The target was an acetyltransferase (GNAT) family protein from Bacillota.

Target sequence: MQKLDIIYLADNKEFIQTCASWAYGQWGCQSGGTLDRAIEKFTKGANKVSLPITLLALYDTKPAGMISLWESDFDGKLELSPWLASLYVHPFYRHKNIASCLIKELESRASQLGYSNLFLVTEEAKNLYVKYGWTEIEKVNTAYGKASLMMKSLNKKTLIRII

Starting minibinder sequence: MSREEFEKKVGKYIELVEKILEMPDLEDKVEGLMNKFDTYVFKYRYTGSEEAQKEALKLLEEIEDLYRKATQ

The two are predicted to dock like this:
């Protein structure tokens, strides 16, 4: 019987190099990053409460994907936090709804931590996030090209707190 | 609609949210709509997009309609 588990990288630090290799291969090597910097980032980002937080998807105990929550600064948008980032599903495990499960789980855990909004930037996955209830609030540019800055509200009391 | 008129409707919506939160069945039904409304209000305030305002008003009407039906 096949089983998907979504776990904290913080509890499974043997997978830090796996996450770093995925992030480096997917993004870092295209933007002047290094594998060592990716390893440092995921080592420091292996948390459960403080940001950054990384979740790992295991499919039948094998690493299949990841997603992170960052307190990141993007293109001078210091007022926007936190950020969904580093969403990756290994091609071997595509078409098993793992990306949707990772997104859903991150949203749930971010809400449990008291975050009211999530932000992300995506170059090619806008339609995926729209399907999952995210809204494009701005078009931006990244090192990887044209992208959508997207947002999702996580709770019903967000507007009350903005006063 | 003017920004002032829109913000007045957002204020009334906040009062409506308080009532909906006391109605678990309705809350479950409108949770997605309420989250989407909050997002379009944020977008309107952040970018000034008139289309975001129109989307927020459309969602508000849907939420108000569901509330009215649940309280009849």
């Amino acid at each position: 019987m096949q089983k998907l588990d979504i776990i904290y990288l913080a509890d499974n630090k043997e997978f830090i190099q796996t996450c770093a290799s995925w992030a480096y291969g997917q993004w870092g090597c295209q933007s002047g990053g290094t594998l060592d910097r990716a390893i440092e980032k995921f080592t420091k980002g292996a948390n459960k409460v403080s940001l950054p937080i990384t979740l790992l998807a295991l499919y039948d105990t094998k690493p299949a994907g990841m997603i992170s929550l960052w307190e990141s600064d993007f293109d001078g948008k210091l007022e926007l936090s936190p950020w969904l980032a580093s969403l990756y599903v290994h091609p071997f495990y595509r078409h098993k709804n793992i990306a949707s499960c990772l997104i859903k789980e991150l949203e749930s855990r971010a809400s449990q931590l008291g975050y009211s909004n999530l932000f992300l930037v995506t170059e090619e996955a806008k339609n995926l996030y729209v399907k999952y209830g995210w809204t494009e609030i701005e078009k931006v540019n990244t090192a990887y090209g044209k992208a959508s800055l997207m947002m999702k509200s996580l709770n019903k009391k967000t507007l009350i707190r903005i006063i | 609609m003017s920004r002032e008129e829109f913000e007045k409707k957002v204020g009334k919506y906040i009062e409506l949210v308080e009532k909906i939160l006391e109605m678990p069945d309705l809350e479950d039904k409108v949770e997605g709509l309420m989250n989407k409304f909050d997002t379009y209000v944020f977008k309107y305030r952040y970018t000034g997009s008139e289309e975001a305002q129109k989307e927020a008003l459309k969602l508000l009407e849907e939420i108000e309609d569901l509330y009215r039906k649940a309280t009849q």

Every structure and binding outcome here was computed, and none was measured.

We began with the binder's Tyr46 to Phe, and this form was predicted to grip the target less tightly. From helix 2, the tyrosine had hydrogen-bonded to the target's Lys77 and Glu79 and rested against Glu79 and Leu80. Without its hydroxyl the binder could not be placed reliably, so those hydrogen bonds may have mattered.

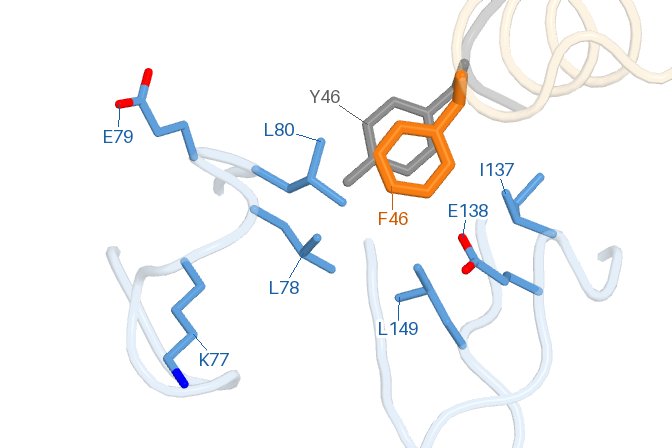
Tyr46 to Phe near the target's Lys77, Glu79 and Leu80, with the old side chain gray, the new one orange and target residues blue. These views use one predicted model apiece and draw its polar contacts as dashes; a bond that most other predictions lack is treated as absent in the text.

Next came Tyr13 to Phe, in helix 1, and predicted binding appeared unaffected. Either ring lay against the target's Leu159, suggesting that this hydroxyl was dispensable, although the binder's Val41 lost touch with that leucine. We kept the starting design.

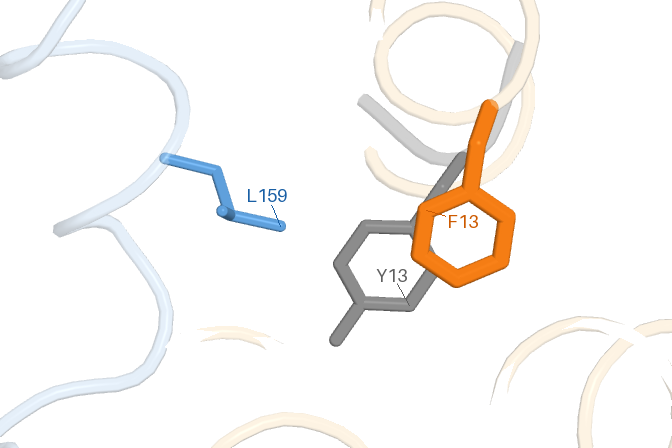
Tyr13 to Phe beside the target's Leu159.

With Tyr46 to Lys, computed binding came out weaker than for the current lead. No dependable pose emerged. A flexible amine apparently could not replace the tyrosine's ring and hydroxyl, even with the target's Glu79 nearby.

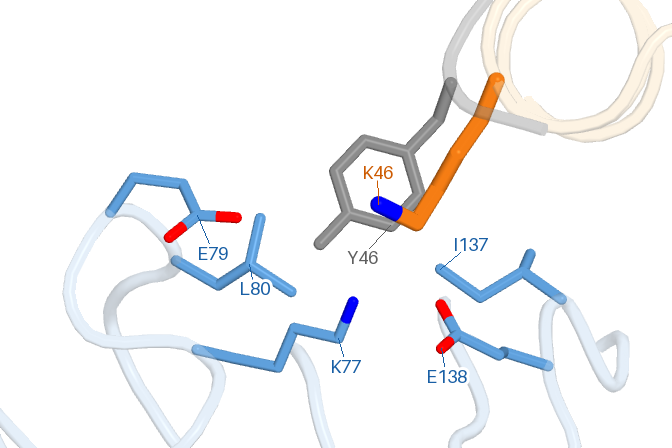
Tyr46 to Lys near the target's Lys77, Glu79 and Leu80.

Step four combined Asn35 to Asp, Thr39 to Glu and Tyr46 to Arg, for a weaker predicted grip. The binder's Asn35 had touched the target's Ser153, and Thr39 its Thr135 and Met151. Charge against that uncharged strand surface may have been costly, but the pose was uncertain and no mutation could be singled out.

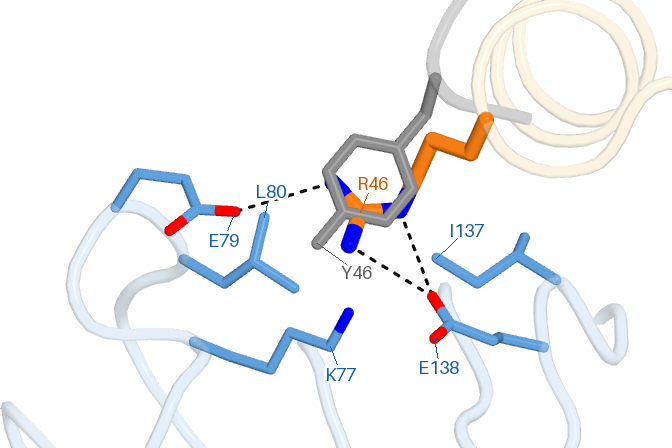
Tyr46 to Arg near the target's Lys77, Glu79 and Glu138.

In the presence of Asp38 to Asn, Thr39 to Val and Tyr46 to Arg, predicted binding appeared greatly enhanced. Asp38 had hydrogen-bonded to the target's Ser153 and touched Leu159; the neutral asparagine bonded to the backbone of Asn155 and Lys156. Valine, shaped like threonine but nonpolar, kept the target's Thr135 and Met151 and added Lys152 and Ser153. Arginine traded the tyrosine's contacts for a salt bridge with the target's Glu138. Any of these could have helped, and all three entered the current lead.

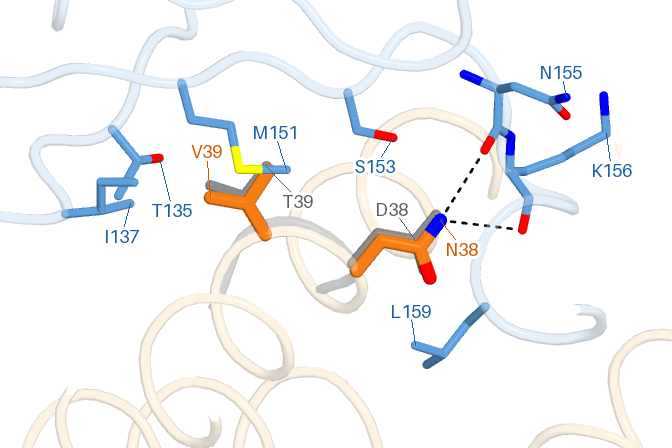
Thr39 to Val and Asp38 to Asn among the target's Thr135, Met151, Ser153, Asn155 and Lys156.

With Asn35 to Asp, Val39 to Glu and Leu60 to Phe, modelled binding came out far weaker, and no reliable pose was found. The binder's Asn35 had been bonding to the backbone of the target's Lys156, and Val39 covering its Met151, whereas Leu60, in helix 3, had no lasting target contact. As in step four, the new acids were plausible culprits.

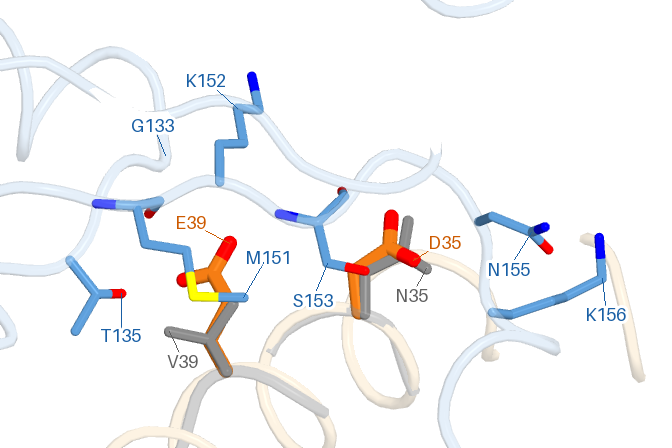
Val39 to Glu and Asn35 to Asp, laid onto the earlier pose near the target's Met151, Ser153 and Lys156.

The form carrying Glu27 to Ser, Lys43 to Phe and Thr47 to Ser was predicted to hold on far less tightly. In the current lead, Glu27 formed a salt bridge with the target's Lys156, Lys43 bonded to its Glu136 backbone and lay along Ile137, and Thr47 only grazed Ile137 and Glu138. The variant's placement was uncertain, but removing the charged side chains may have cost it useful anchors.

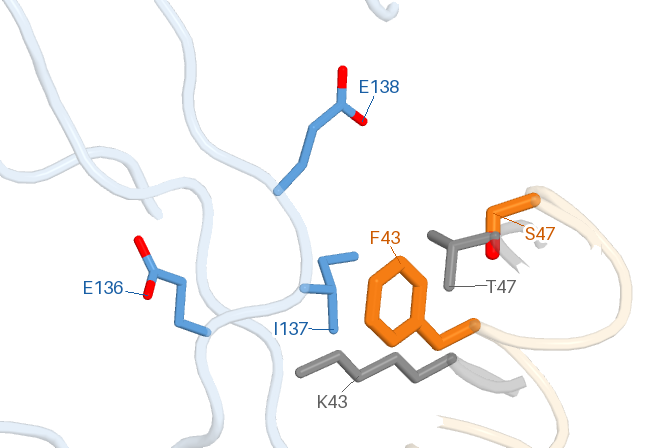
Lys43 to Phe and Thr47 to Ser beside the target's Glu136, Ile137 and Glu138.

With Leu21 to Gly, Phe37 to Asp and Lys43 to Leu, computed binding appeared diminished. Glycine gave up the target's Lys156 and Lys157, and aspartate gave up its Leu159. Leucine still met the target's Ile137, but the backbone hydrogen bond was gone. Fresh contacts from helix 1 to the target's Lys157 and Ile160 apparently did not compensate.

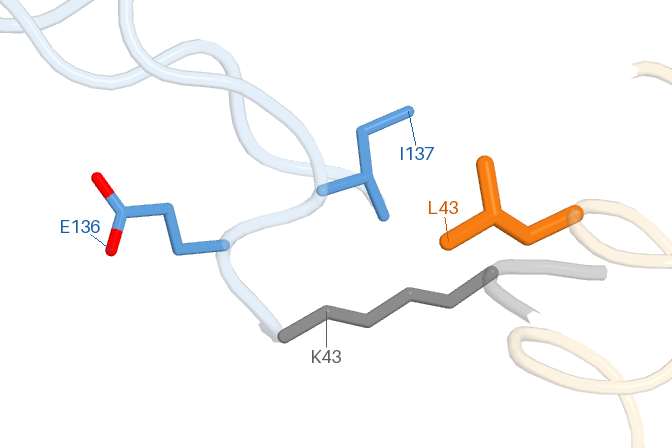
Lys43 to Leu beside the target's Glu136 and Ile137.

Tyr13 to Val, Phe42 to Val and Lys43 to Arg left predicted binding weaker than for the current lead. The binder took a different pose. Val13 fell short of the target's Leu159, and Val42 met its Glu79 and Ile163, away from the Phe119, Ile137 and Met151 patch the ring had covered. Arg43 paired with the target's Glu138 but approached the like charge of Lys77. Shrinking the aromatics may have unseated the binder.

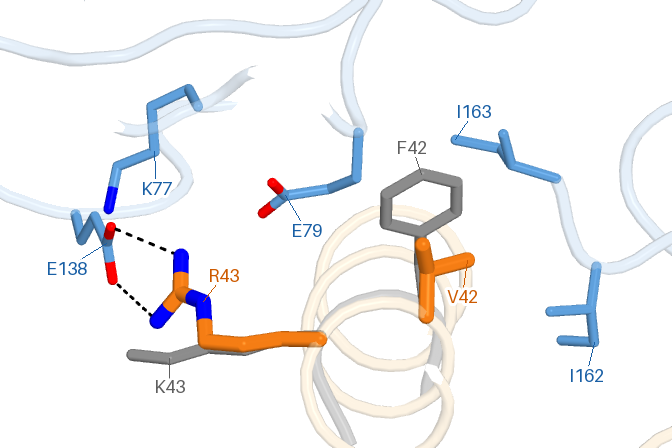
Phe42 to Val and Lys43 to Arg, with the old binder laid onto the new pose, near the target's Lys77, Glu79, Glu138 and Ile163.

We then tried Glu27 to Trp, Glu31 to Tyr and Lys43 to Arg, and the predicted grip was much weaker, with no trustworthy pose. Both glutamates had formed salt bridges with the target's Lys156, which neutral rings cannot do. That was a likely cost, though the change at 43 could also have contributed.

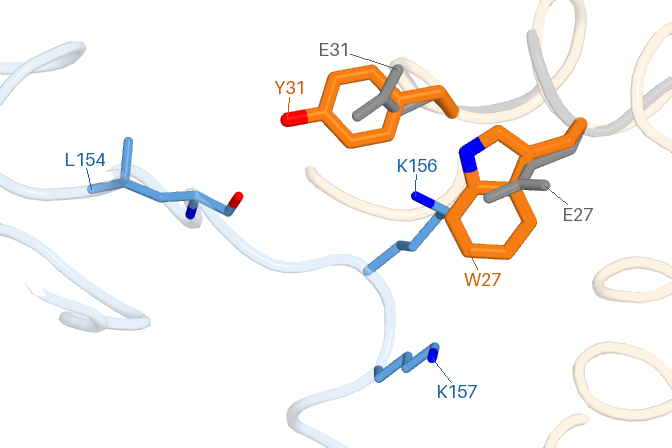
Glu31 to Tyr and Glu27 to Trp, laid onto the earlier pose near the target's Lys156 and Lys157.

In the presence of Met34 to Trp, Tyr40 to Thr and Val41 to Phe, modelled binding appeared sharply diminished. The original residues had rested on the target's Lys156, Thr135 and Leu159, respectively. Crowding at 34 and 41, or a gap at 40, could explain this, but without a credible pose we could not tell.

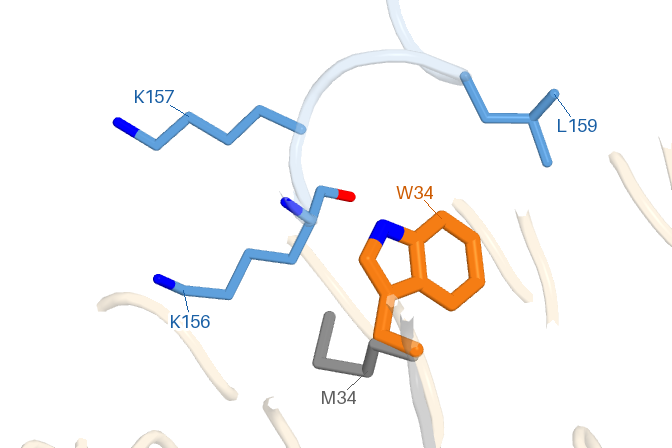
Met34 to Trp, laid onto the earlier pose near the target's Lys156, Lys157 and Leu159.

With Asn35 to Ile alone, predicted binding came out far weaker, and the binder's position became uncertain. The asparagine had nestled against the target's Ser153 and Lys156, hydrogen-bonding to the latter's backbone. A branched, nonpolar side chain cannot supply that bond, suggesting that this spot needed the amide.

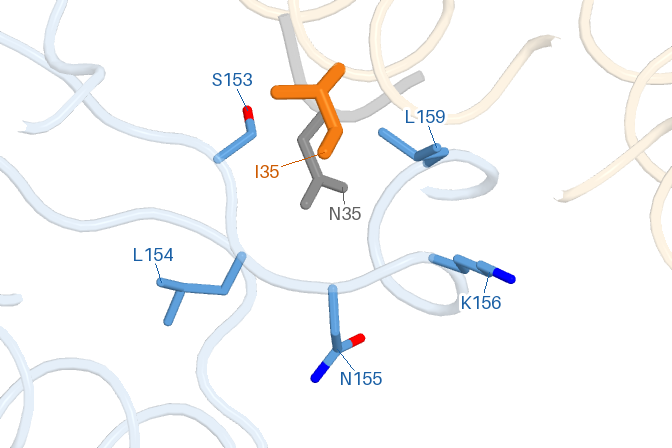
Asn35 to Ile beside the target's Ser153, Asn155 and Lys156.

The Leu21 to Glu form was predicted to grip about as tightly as the current lead. Leucine had leaned on the target's Lys156 and Lys157; glutamate kept only Lys157 but formed a salt bridge with it. It looked like an even trade, and we retained leucine.

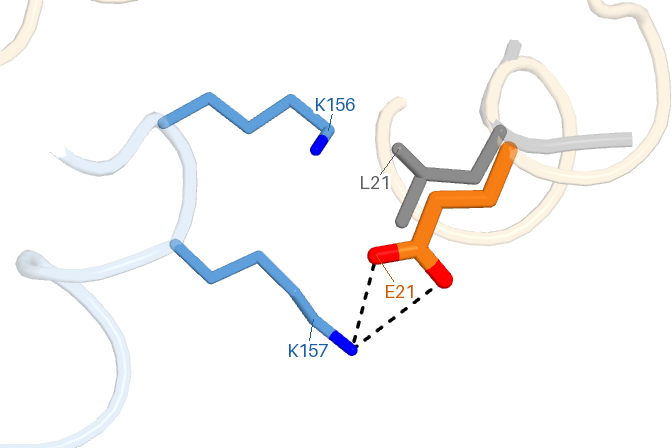
Leu21 to Glu beside the target's Lys156 and Lys157.

With Leu60 to Phe on its own, computed binding appeared enhanced. Neither side chain made steady contact with the target, although the binder's Arg46 now also reached the target's Leu80. Perhaps helix 3 packed differently, but the contacts did not really explain the gain. Phe60 joined the current lead, and the acids in step six looked more suspect.

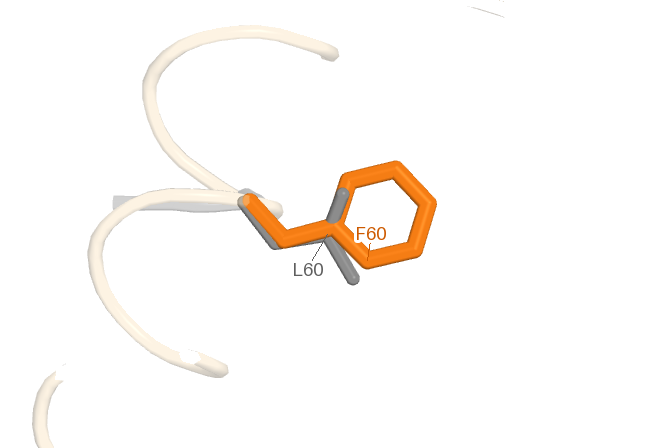
Leu60 to Phe, with no target residue close enough to draw.

Asn38 to Tyr made predicted binding far weaker than for the current lead. There, the asparagine hydrogen-bonded to the target's Ser153 and Asn155 backbone. Tyrosine lost those bonds and lay against the target's Met151, Leu159, Ile162 and Ile163. The pose shifted, taking the binder's Tyr13 and Ile14 off Leu159, so the ring was probably too bulky for the original fit.

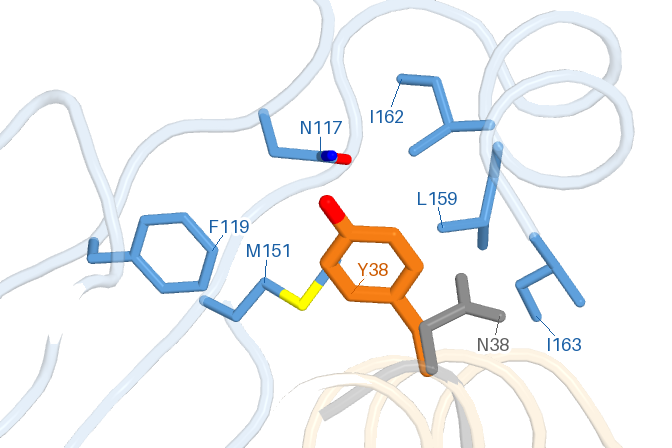
Asn38 to Tyr, with the old binder laid onto the new pose, near the target's Met151, Leu159, Ile162 and Ile163.

The form with Tyr13 to Val, Asn35 to Ser and Lys43 to Ile had a far looser predicted grip. Valine again missed the target's Leu159, serine bonded to its Ser153 backbone instead of Lys156, and isoleucine kept Ile137 without the Glu136 bond. The binder's Leu21 and Glu27 also let go of the target's Lys156. These losses seemingly outweighed a new salt bridge from Arg46 to the target's Glu79.

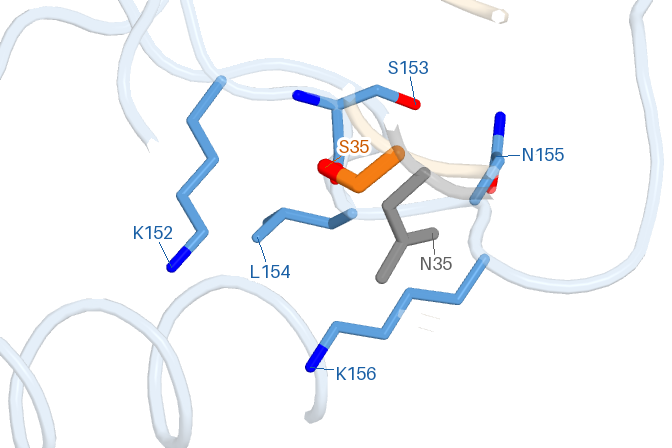
Asn35 to Ser beside the target's Ser153 and Lys156.

In the presence of Asn35 to Leu, Lys36 to His and Lys43 to Trp, modelled binding appeared diminished. Leucine touched the target's Ser153, Asn155 and Lys156 but made no hydrogen bond. Histidine preserved the bond to the target's Thr135, while tryptophan bonded to its Ile137 backbone in place of Glu136. The binder's Phe42 exchanged the target's Ile137 for Leu80 and Arg46 lost its salt bridge, perhaps through crowding by the tryptophan.

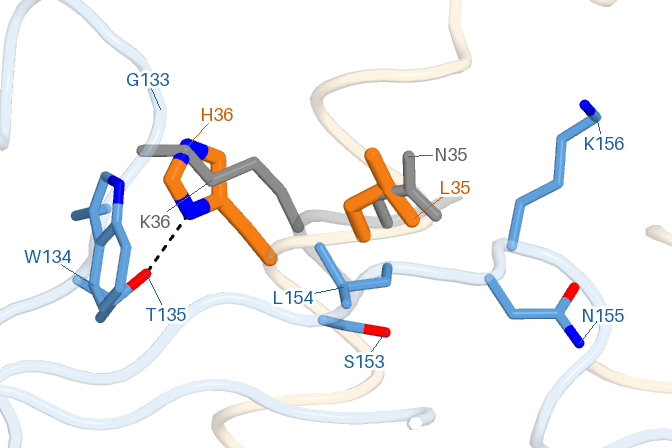
Asn35 to Leu and Lys36 to His near the target's Gly133, Thr135, Ser153 and Lys156.

The best design overall thus carried Asp38 to Asn, Thr39 to Val, Tyr46 to Arg and Leu60 to Phe. Its interface was modelled with confidence, and it was predicted to bind far better than the start.

Final sequence: MSREEFEKKVGKYIELVEKILEMPDLEDKVEGLMNKFNVYVFKYRRTGSEEAQKEALKLFEEIEDLYRKATQ

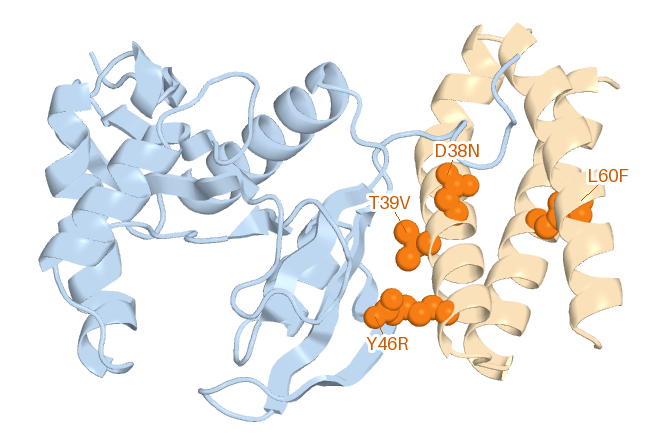
The final complex, with the target pale blue, the binder pale orange and the side chains that differed from the start as orange spheres.

So what did this target want? The predictions favored an interface carried by helix 2, with compact amides at binder positions 35 and 38 bonding to the target's Ser153 to Lys156 stretch. Single mutations argued against isoleucine at 35 and tyrosine at 38, and for phenylalanine at 60, away from the interface. Position 13 accepted either ring tried against the target's Leu159, and 21 took leucine or glutamate.

The remaining preferences rested on grouped mutations and were less certain: valine at 39 and phenylalanine at 42 over the target's Met151, phenylalanine at 37 on its Leu159, glutamates at 27 and 31 for its Lys156, lysine at 43 along its Glu136 and Ile137, and arginine at 46 for its Glu138. The predictions disfavored acids at 35 and 39 together, and variants that stripped away those salt bridges or shrank the aromatic side chains.